Substitutions in a minibinder directed at an archaeal 5'-deoxynucleotidase

A leucine lies exposed on a helix of the target, an archaeal 5'-deoxynucleotidase, within a nonpolar patch bordered by arginines. A 70-residue minibinder covers this site with its second helix and the preceding loop. Nothing here has been tested at the bench: the structures and all effects on binding are computed.

Target sequence: MDDLVEFWGIASRLKSIPRKGWKERLRLDKVESVADHSFGVAALALFEGEKRGYDVGSLLKLALIHDLEEAITGDLTPRDKRRVSKNSLSQMRTEAIRSIIEKIPQTARDSYLGLWQDLRTGRTREARLIKALDKLEMALQAKEYERTGVDRRQLADFYLSATRQVTDQKLRRVLRNAVMHD

Starting binder: MKLSEEDVEKALELARRDKSDLEDIDFSEFSPDQVDFFLQVFFVYDAGKDGEDPEEVEKRIKEIIEEYLN

A model of the two together, with the target as the first chain:
């Protein structure tokens, strides 16, 4: 099997994995996939990275890979994470990341491992921006569901969760404005 | 929009809470007006964490309470 095709096979699973948080909490016939979410994060990262003069190449790589291990683990919600120990969760993620890295060309493996490490630790300004945009994208998507008729009572905790996790002051203002205005 | 004093007090107490308790709130027990009130107050407090004048934050909170209180 060609490693390119095997890598594509892993990545393409994201197109079929529904964002489980939406599925568990909302009575929608169809919810966005993990791939749909990752595209949304990448779009925000492109815009904000250009505006800030950040390394857009790094931002787009980070956005694309930030949930890639979910192709193996599935989209684990906070509820799912409470059902397993922190050690088991860390081990599941590590094994999934290792499996994916084995499909990447050997000359690039250290680079991609570094990107996953950056996301985990928040070491670079690009990684920290992606972590903030990840939560902002979740809130923006929740607002889109609200516009299509989902009861705000079902969405409020997503807005609160995003607000708690977006540390970037400017993006927090964007989030507040988007949630409270049409 | 009309909320009882009890409804306003409950929403305010929750909106002041630190981040550790936010995941335990059952918003299905709130009326739609109570959720709207809660979110407005929550975001005013959040703006205060971004450095807005504490006196302006409290003034804004009082205005929102007066708007919703029956």
């Amino acid at each position: 099997m060609d490693d390119l095709v095997e890598f594509w096979g892993i990545a393409s699973r994201l197109k079929s994995i529904p964002r489980k948080g939406w599925k568990e909490r909302l009575r929608l016939d169809k919810v966005e996939s993990v791939a749909d979410h990752s595209f949304g994060v990448a779009a925000l990262a492109l815009f904000e990275g250009e505006k800030r003069g950040y390394d857009v190449g790094s931002l787009l790589k980070l956005a694309l890979i930030h949930d890639l291990e979910e192709a193996i683990t599935g989209d684990l919600t906070p509820r799912d994470k409470r059902r397993v120990s922190k050690n088991s969760l860390s081990q599941m993620r590590t094994e999934a990341i290792r499996s994916i890295i084995e499909k990447i060309p050997q000359t690039a493996r250290d680079s991609y491992l570094g990107l996953w490490q950056d996301l985990r630790t928040g070491r670079t300004r690009e990684a920290r921006l992606i972590k903030a945009l990840d939560k902002l994208e979740m809130a923006l998507q929740a607002k889109e569901y609200e516009r299509t008729g989902v009861d705000r009572r079902q969405l409020a905790d997503f807005y609160l969760s995003a607000t708690r996790q977006v540390t970037d002051q400017k993006l927090r203002r964007v989030l507040r404005n988007a949630v409270m205005h049409d | 929009m009309k909320l009882s004093e009890e409804d306003v007090e409950k929403a305010l107490e929750l909106a002041r809470r630190d981040k550790s308790d936010l995941e335990d709130i059952d918003f299905s027990e709130f009326s739609p007006d109570q959720v709207d009130f809660f979110l407005q107050v929550f975001f005013v407090y959040d703006a205060g964490k971004d450095g807005e004048d504490p006196e302006e934050v409290e003034k804004r909170i009082k205005e929102i309470i007066e708007e919703y209180l029956n």

Each mutant is compared with its parent, the best design so far. Residues numbered above 150 belong to the target.

The first mutant combines F30L, F38Y, L39F and F43L. In the parent, Phe30 makes a backbone hydrogen bond to target Arg153, Phe38 touches Leu160, Leu39 meets Arg152 and Met180, and Phe43 lies against Thr163, Leu175, Arg176, Val179 and Met180. The mutant ranks far lower. Positions 30 and 38 keep their contacts, Phe39 shifts to Ala156, Tyr159 and Leu160, and Leu43 loses Thr163 and Leu175. Poorer filling at 43 may contribute, but no substitution is isolated.

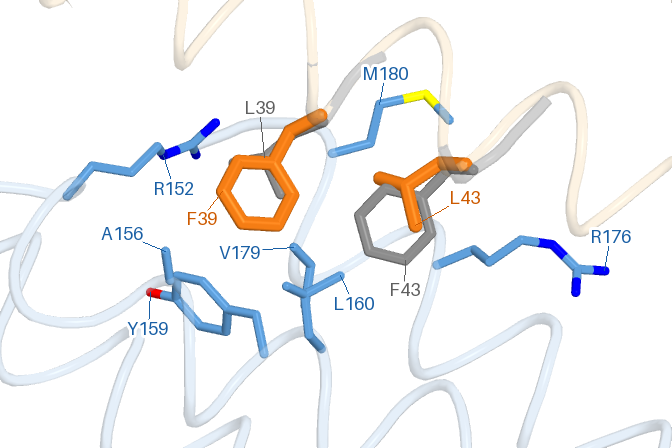
F43L and L39F near target Tyr159, Leu160, Arg176 and Met180, with old side chains gray, new ones orange and target residues blue. Only one of the repeated predictions is pictured each time, with dashes for its possible hydrogen bonds; the text goes by what most predictions agree on, which may be fewer bonds.

F43Y adds a hydroxyl to the ring lying between target Thr163 and Met180. The calculation favors it, and it becomes the parent. Tyr43 gives up Leu175 but hydrogen-bonds to Thr163 and the backbone of Tyr159, probably adding polar anchoring while preserving most of the aromatic packing.

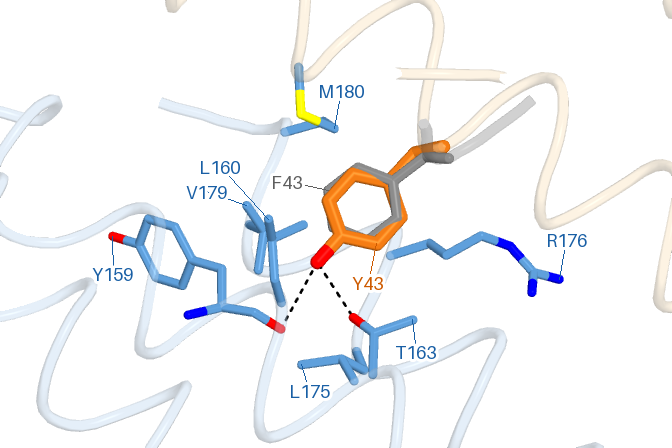
F43Y among target Tyr159, Thr163, Arg176, Val179 and Met180.

K19S, F27W, S31W and P32Q are made together. Binder Lys19 rests on target Arg164, Phe27 on Ala156 and Leu160, and Pro32 on Arg153, which Ser31 only grazes. This mutant is strongly disfavored. It cannot be placed reliably on the target, so crowding by the tryptophans is only a conjecture.

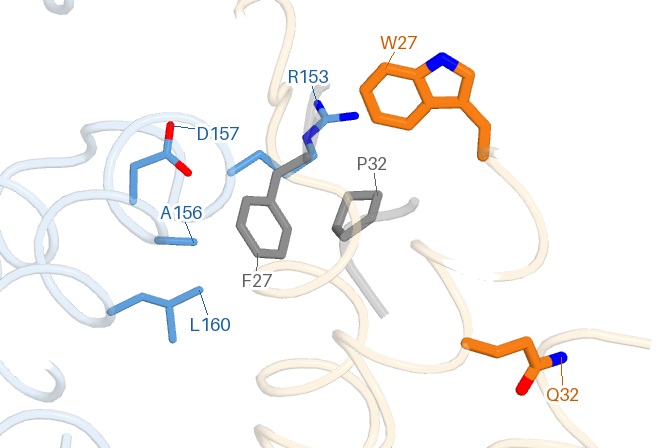
F27W and P32Q laid onto the parent's pose, beside target Arg153, Ala156, Asp157 and Leu160.

L39F alone replaces the leucine that touches target Arg152 and Met180. It is expected to enhance affinity and is carried forward. Phe39 keeps Arg152 and trades Met180 for Ala156, Tyr159, Leu160 and Val179. Fuller coverage of the nonpolar patch apparently outweighs the loss of the bond from Tyr43 to Tyr159, and the first mutant's decline probably arose from its other substitutions.

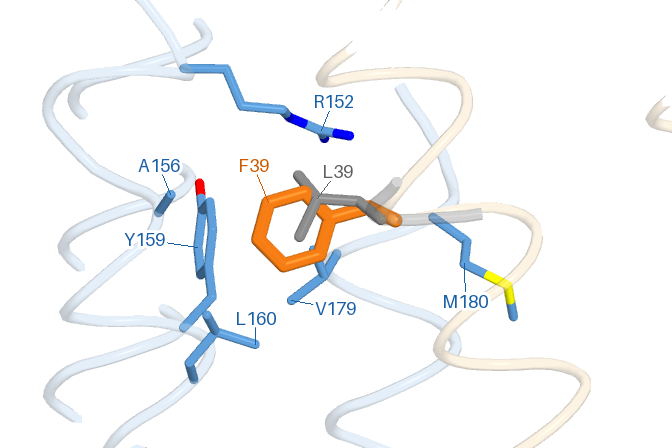
L39F with target Arg152, Ala156, Tyr159, Leu160, Val179 and Met180.

D36N neutralizes a binder aspartate that forms a salt bridge with target Arg152. The ranking is essentially unchanged, and Asp36 stays. Asn36 hardly reaches the arginine, suggesting that this ion pair adds little, perhaps because water competes for both charges.

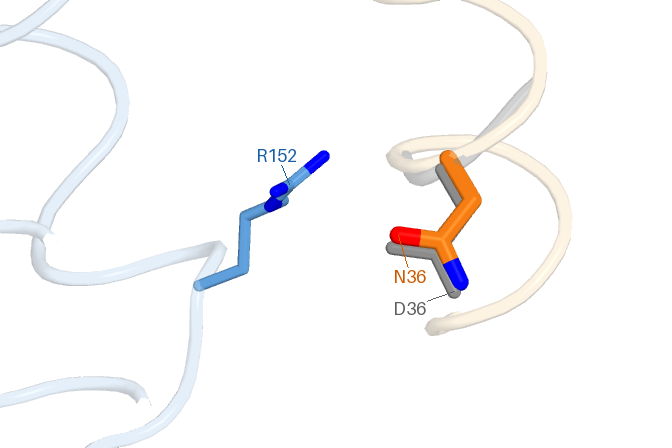
D36N beside target Arg152.

Another mutant carries L22D, D36V, F42E and A47L. In the parent, Leu22 contacts target Leu160, Asp36 pairs with Arg152, Phe42 covers Leu160 and Thr163, and Ala47 abuts Arg176. The calculation strongly disfavors the combination and finds no dependable bound arrangement. Placing carboxylates against Leu160 plausibly carries a heavy desolvation cost, although the individual effects cannot be separated.

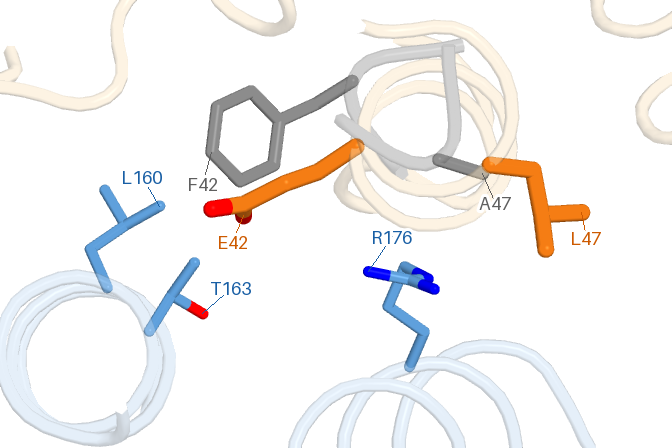
F42E and A47L laid onto the parent's pose, near target Leu160, Thr163 and Arg176.

L22G removes a loop side chain that leans on target Leu160. Predicted affinity falls sharply. Gly22 makes no lasting contact, and binder Glu23 loses its salbridge partner, Arg164, so the leucine may both cover the patch and hold the loop in position.

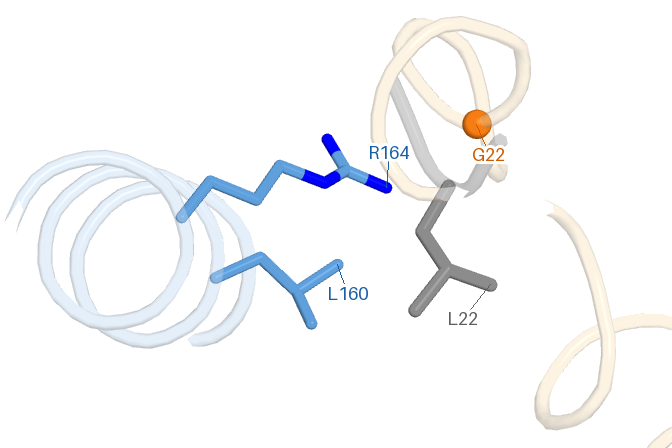
L22G near target Leu160 and Arg164.

D18A alters a loop residue with no stable contact to the target. The mutant ranks much lower. Ala18 just brushes target Arg164, while neighboring Lys19 leaves Thr163 and Arg164. Direct contacts do not explain so large an effect; Asp18 may shape the loop or complement the site's positive charge from a distance.

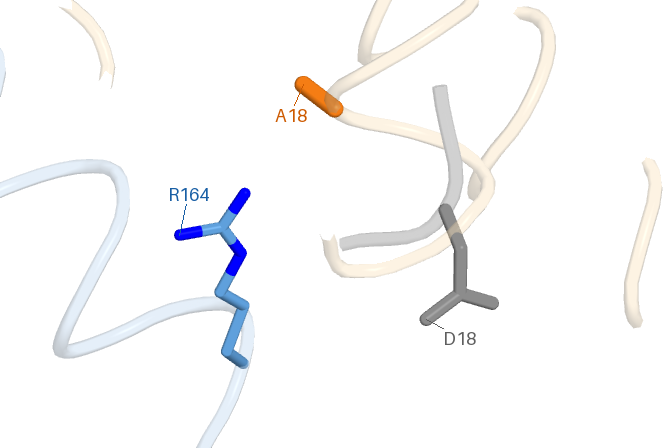
D18A near target Arg164, with the parent binder laid onto the mutant's pose.

A11T, P32L, Q40A and V41A come as a set. Binder Ala11 and Val41 lack steady target contacts, Pro32 touches Arg153, and Gln40 lies against Met180 and hydrogen-bonds to its backbone. The set ranks higher, and all four pass into the parent. Leu32 still meets Arg153, Ala40 loses the hydrogen bond and scarcely reaches Met180, and positions 11 and 41 remain off the interface. These contacts do not account for the gain.

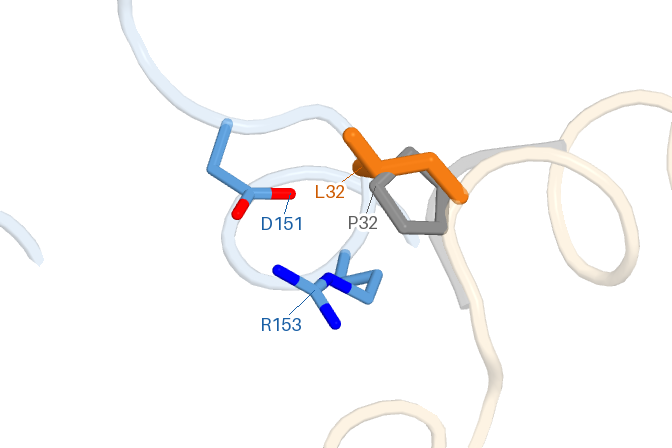
P32L beside target Asp151 and Arg153.

K19E reverses the charge of a binder lysine that touches target Thr163, Arg164 and the similarly charged Arg172. It is expected to reduce affinity. Glu19 does gain a salt bridge to Arg172 and a backbone hydrogen bond to Arg164, but binder Phe39, Tyr43 and Ala47 each lose some packing, which may offset the better charge match.

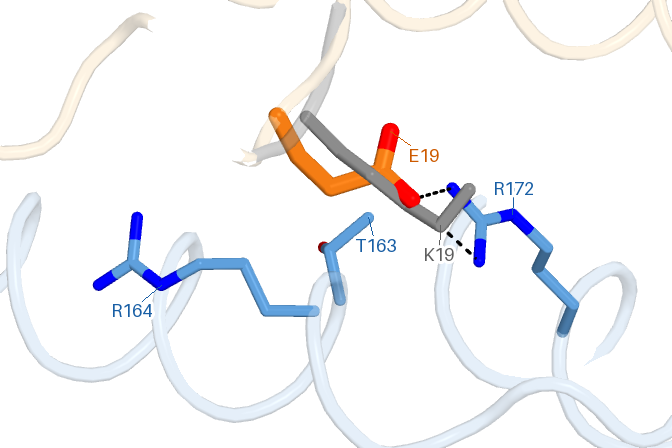
K19E with target Thr163, Arg164 and Arg172.

L22V shortens the loop leucine resting on target Leu160. The calculation disfavors it. Val22 still touches Leu160, and the penalty is milder than glycine's was, consistent with a need for leucine's full reach.

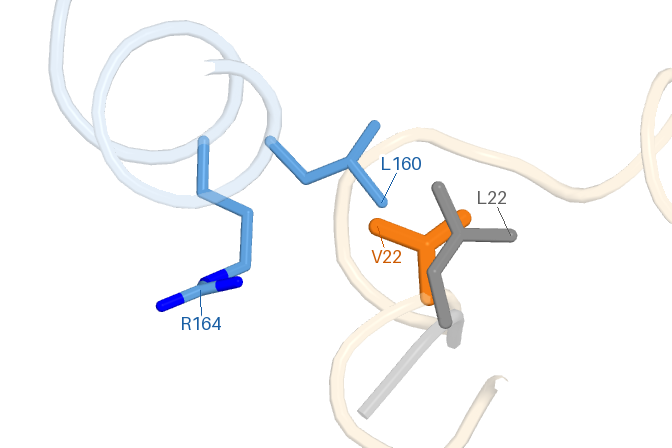
L22V near target Leu160 and Arg164.

L32Q puts an amide where the binder's leucine meets target Arg153. Mutant and parent rank about equally, so Leu32 is retained. Gln32 makes only glancing contact, implying that nonpolar packing here matters little and is unlikely to explain the earlier gain.

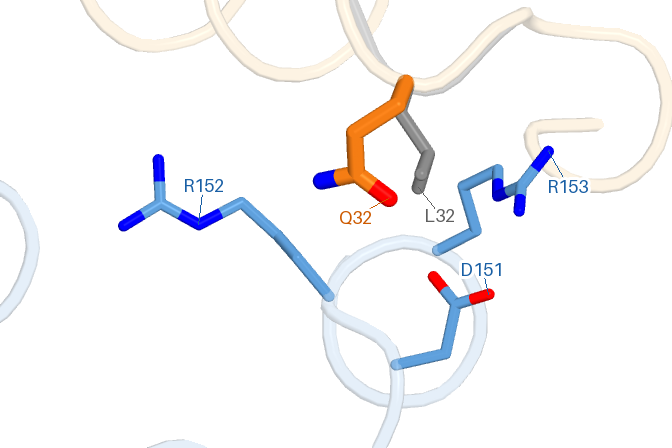
L32Q beside target Asp151, Arg152 and Arg153.

E23K, S31F, A40T and Y43T are introduced together. Binder Glu23 pairs with target Arg164, Ser31 and Ala40 skim Arg153 and Met180 respectively, and Tyr43 bonds to Thr163 while contacting Arg176, Val179 and Met180. The result ranks far below the parent, with no reliable placement. Losing the ring and setting a positive charge beside Arg164 are both plausible causes.

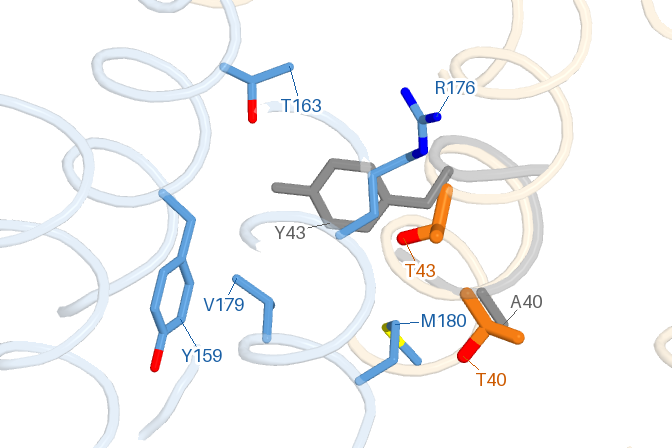
Y43T and A40T laid onto the parent's pose, near target Tyr159, Thr163, Arg176, Val179 and Met180.

K19L makes the side chain beside target Thr163, Arg164 and Arg172 nonpolar. This mutant ranks lower. Leu19 keeps Thr163 and Arg164 and adds a backbone hydrogen bond to the latter, but both it and binder Asp50 lose Arg172. Since glutamate is also disfavored, lysine's long chain may support the local packing well enough to outweigh its charge.

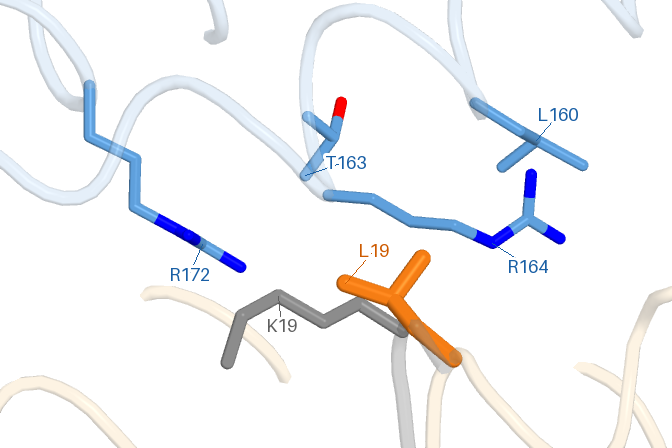
K19L among target Leu160, Thr163, Arg164 and Arg172.

D50L replaces a binder aspartate that touches target Gln169 and forms salt bridges with Arg172 and Arg176. A large reduction in affinity is predicted. Leu50 retains only a packing contact with Arg172, which suggests that these ion pairs matter far more than the one at position 36.

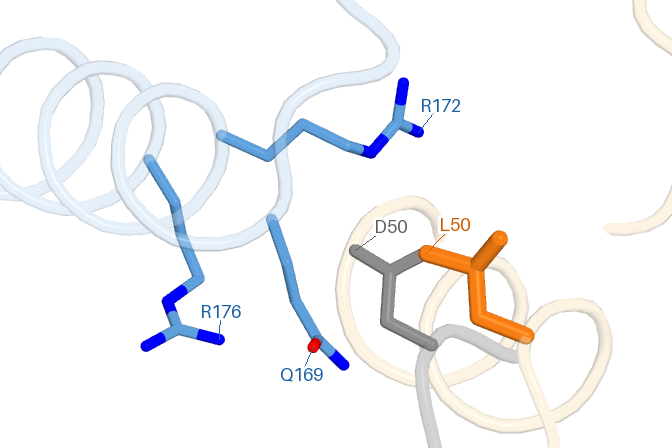
D50L with target Gln169, Arg172 and Arg176.

The best design overall carries A11T, P32L, L39F, Q40A, V41A and F43Y. It ranks far above the start, and its interface is predicted with confidence.

Final binder: MKLSEEDVEKTLELARRDKSDLEDIDFSEFSLDQVDFFFAAFYVYDAGKDGEDPEEVEKRIKEIIEEYLN

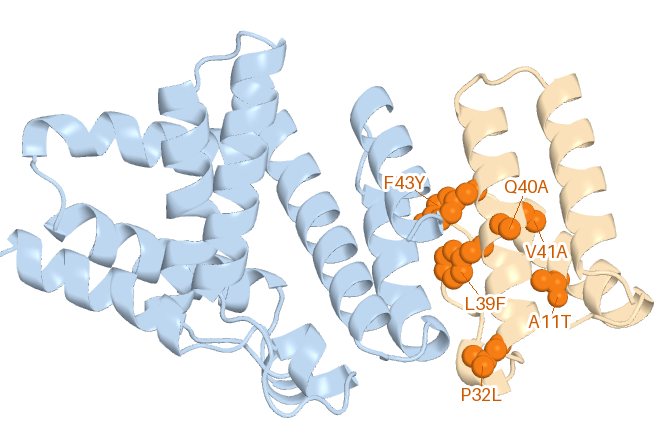
The final complex, with the target pale blue, the binder pale orange and side chains that differ from the start as orange spheres.

Against this target, the predictions favor large nonpolar side chains around Leu160: leucine at binder position 22 and phenylalanine at 39, alongside Phe27, Phe38 and Phe42, which are not varied singly. Position 43 is best served, among the residues tried, by tyrosine, whose ring meets Val179 and Met180 while its hydroxyl reaches Thr163. At the rim, the calculation favors a carboxylate at 50 facing Arg172 and Arg176, and keeping Asp18 and Lys19 in the loop, whereas positions 32 and 36 tolerate neutral amides. It disfavors shortening Leu22, making Asp50 nonpolar and, less certainly, placing charge on the central patch or removing the ring at 43.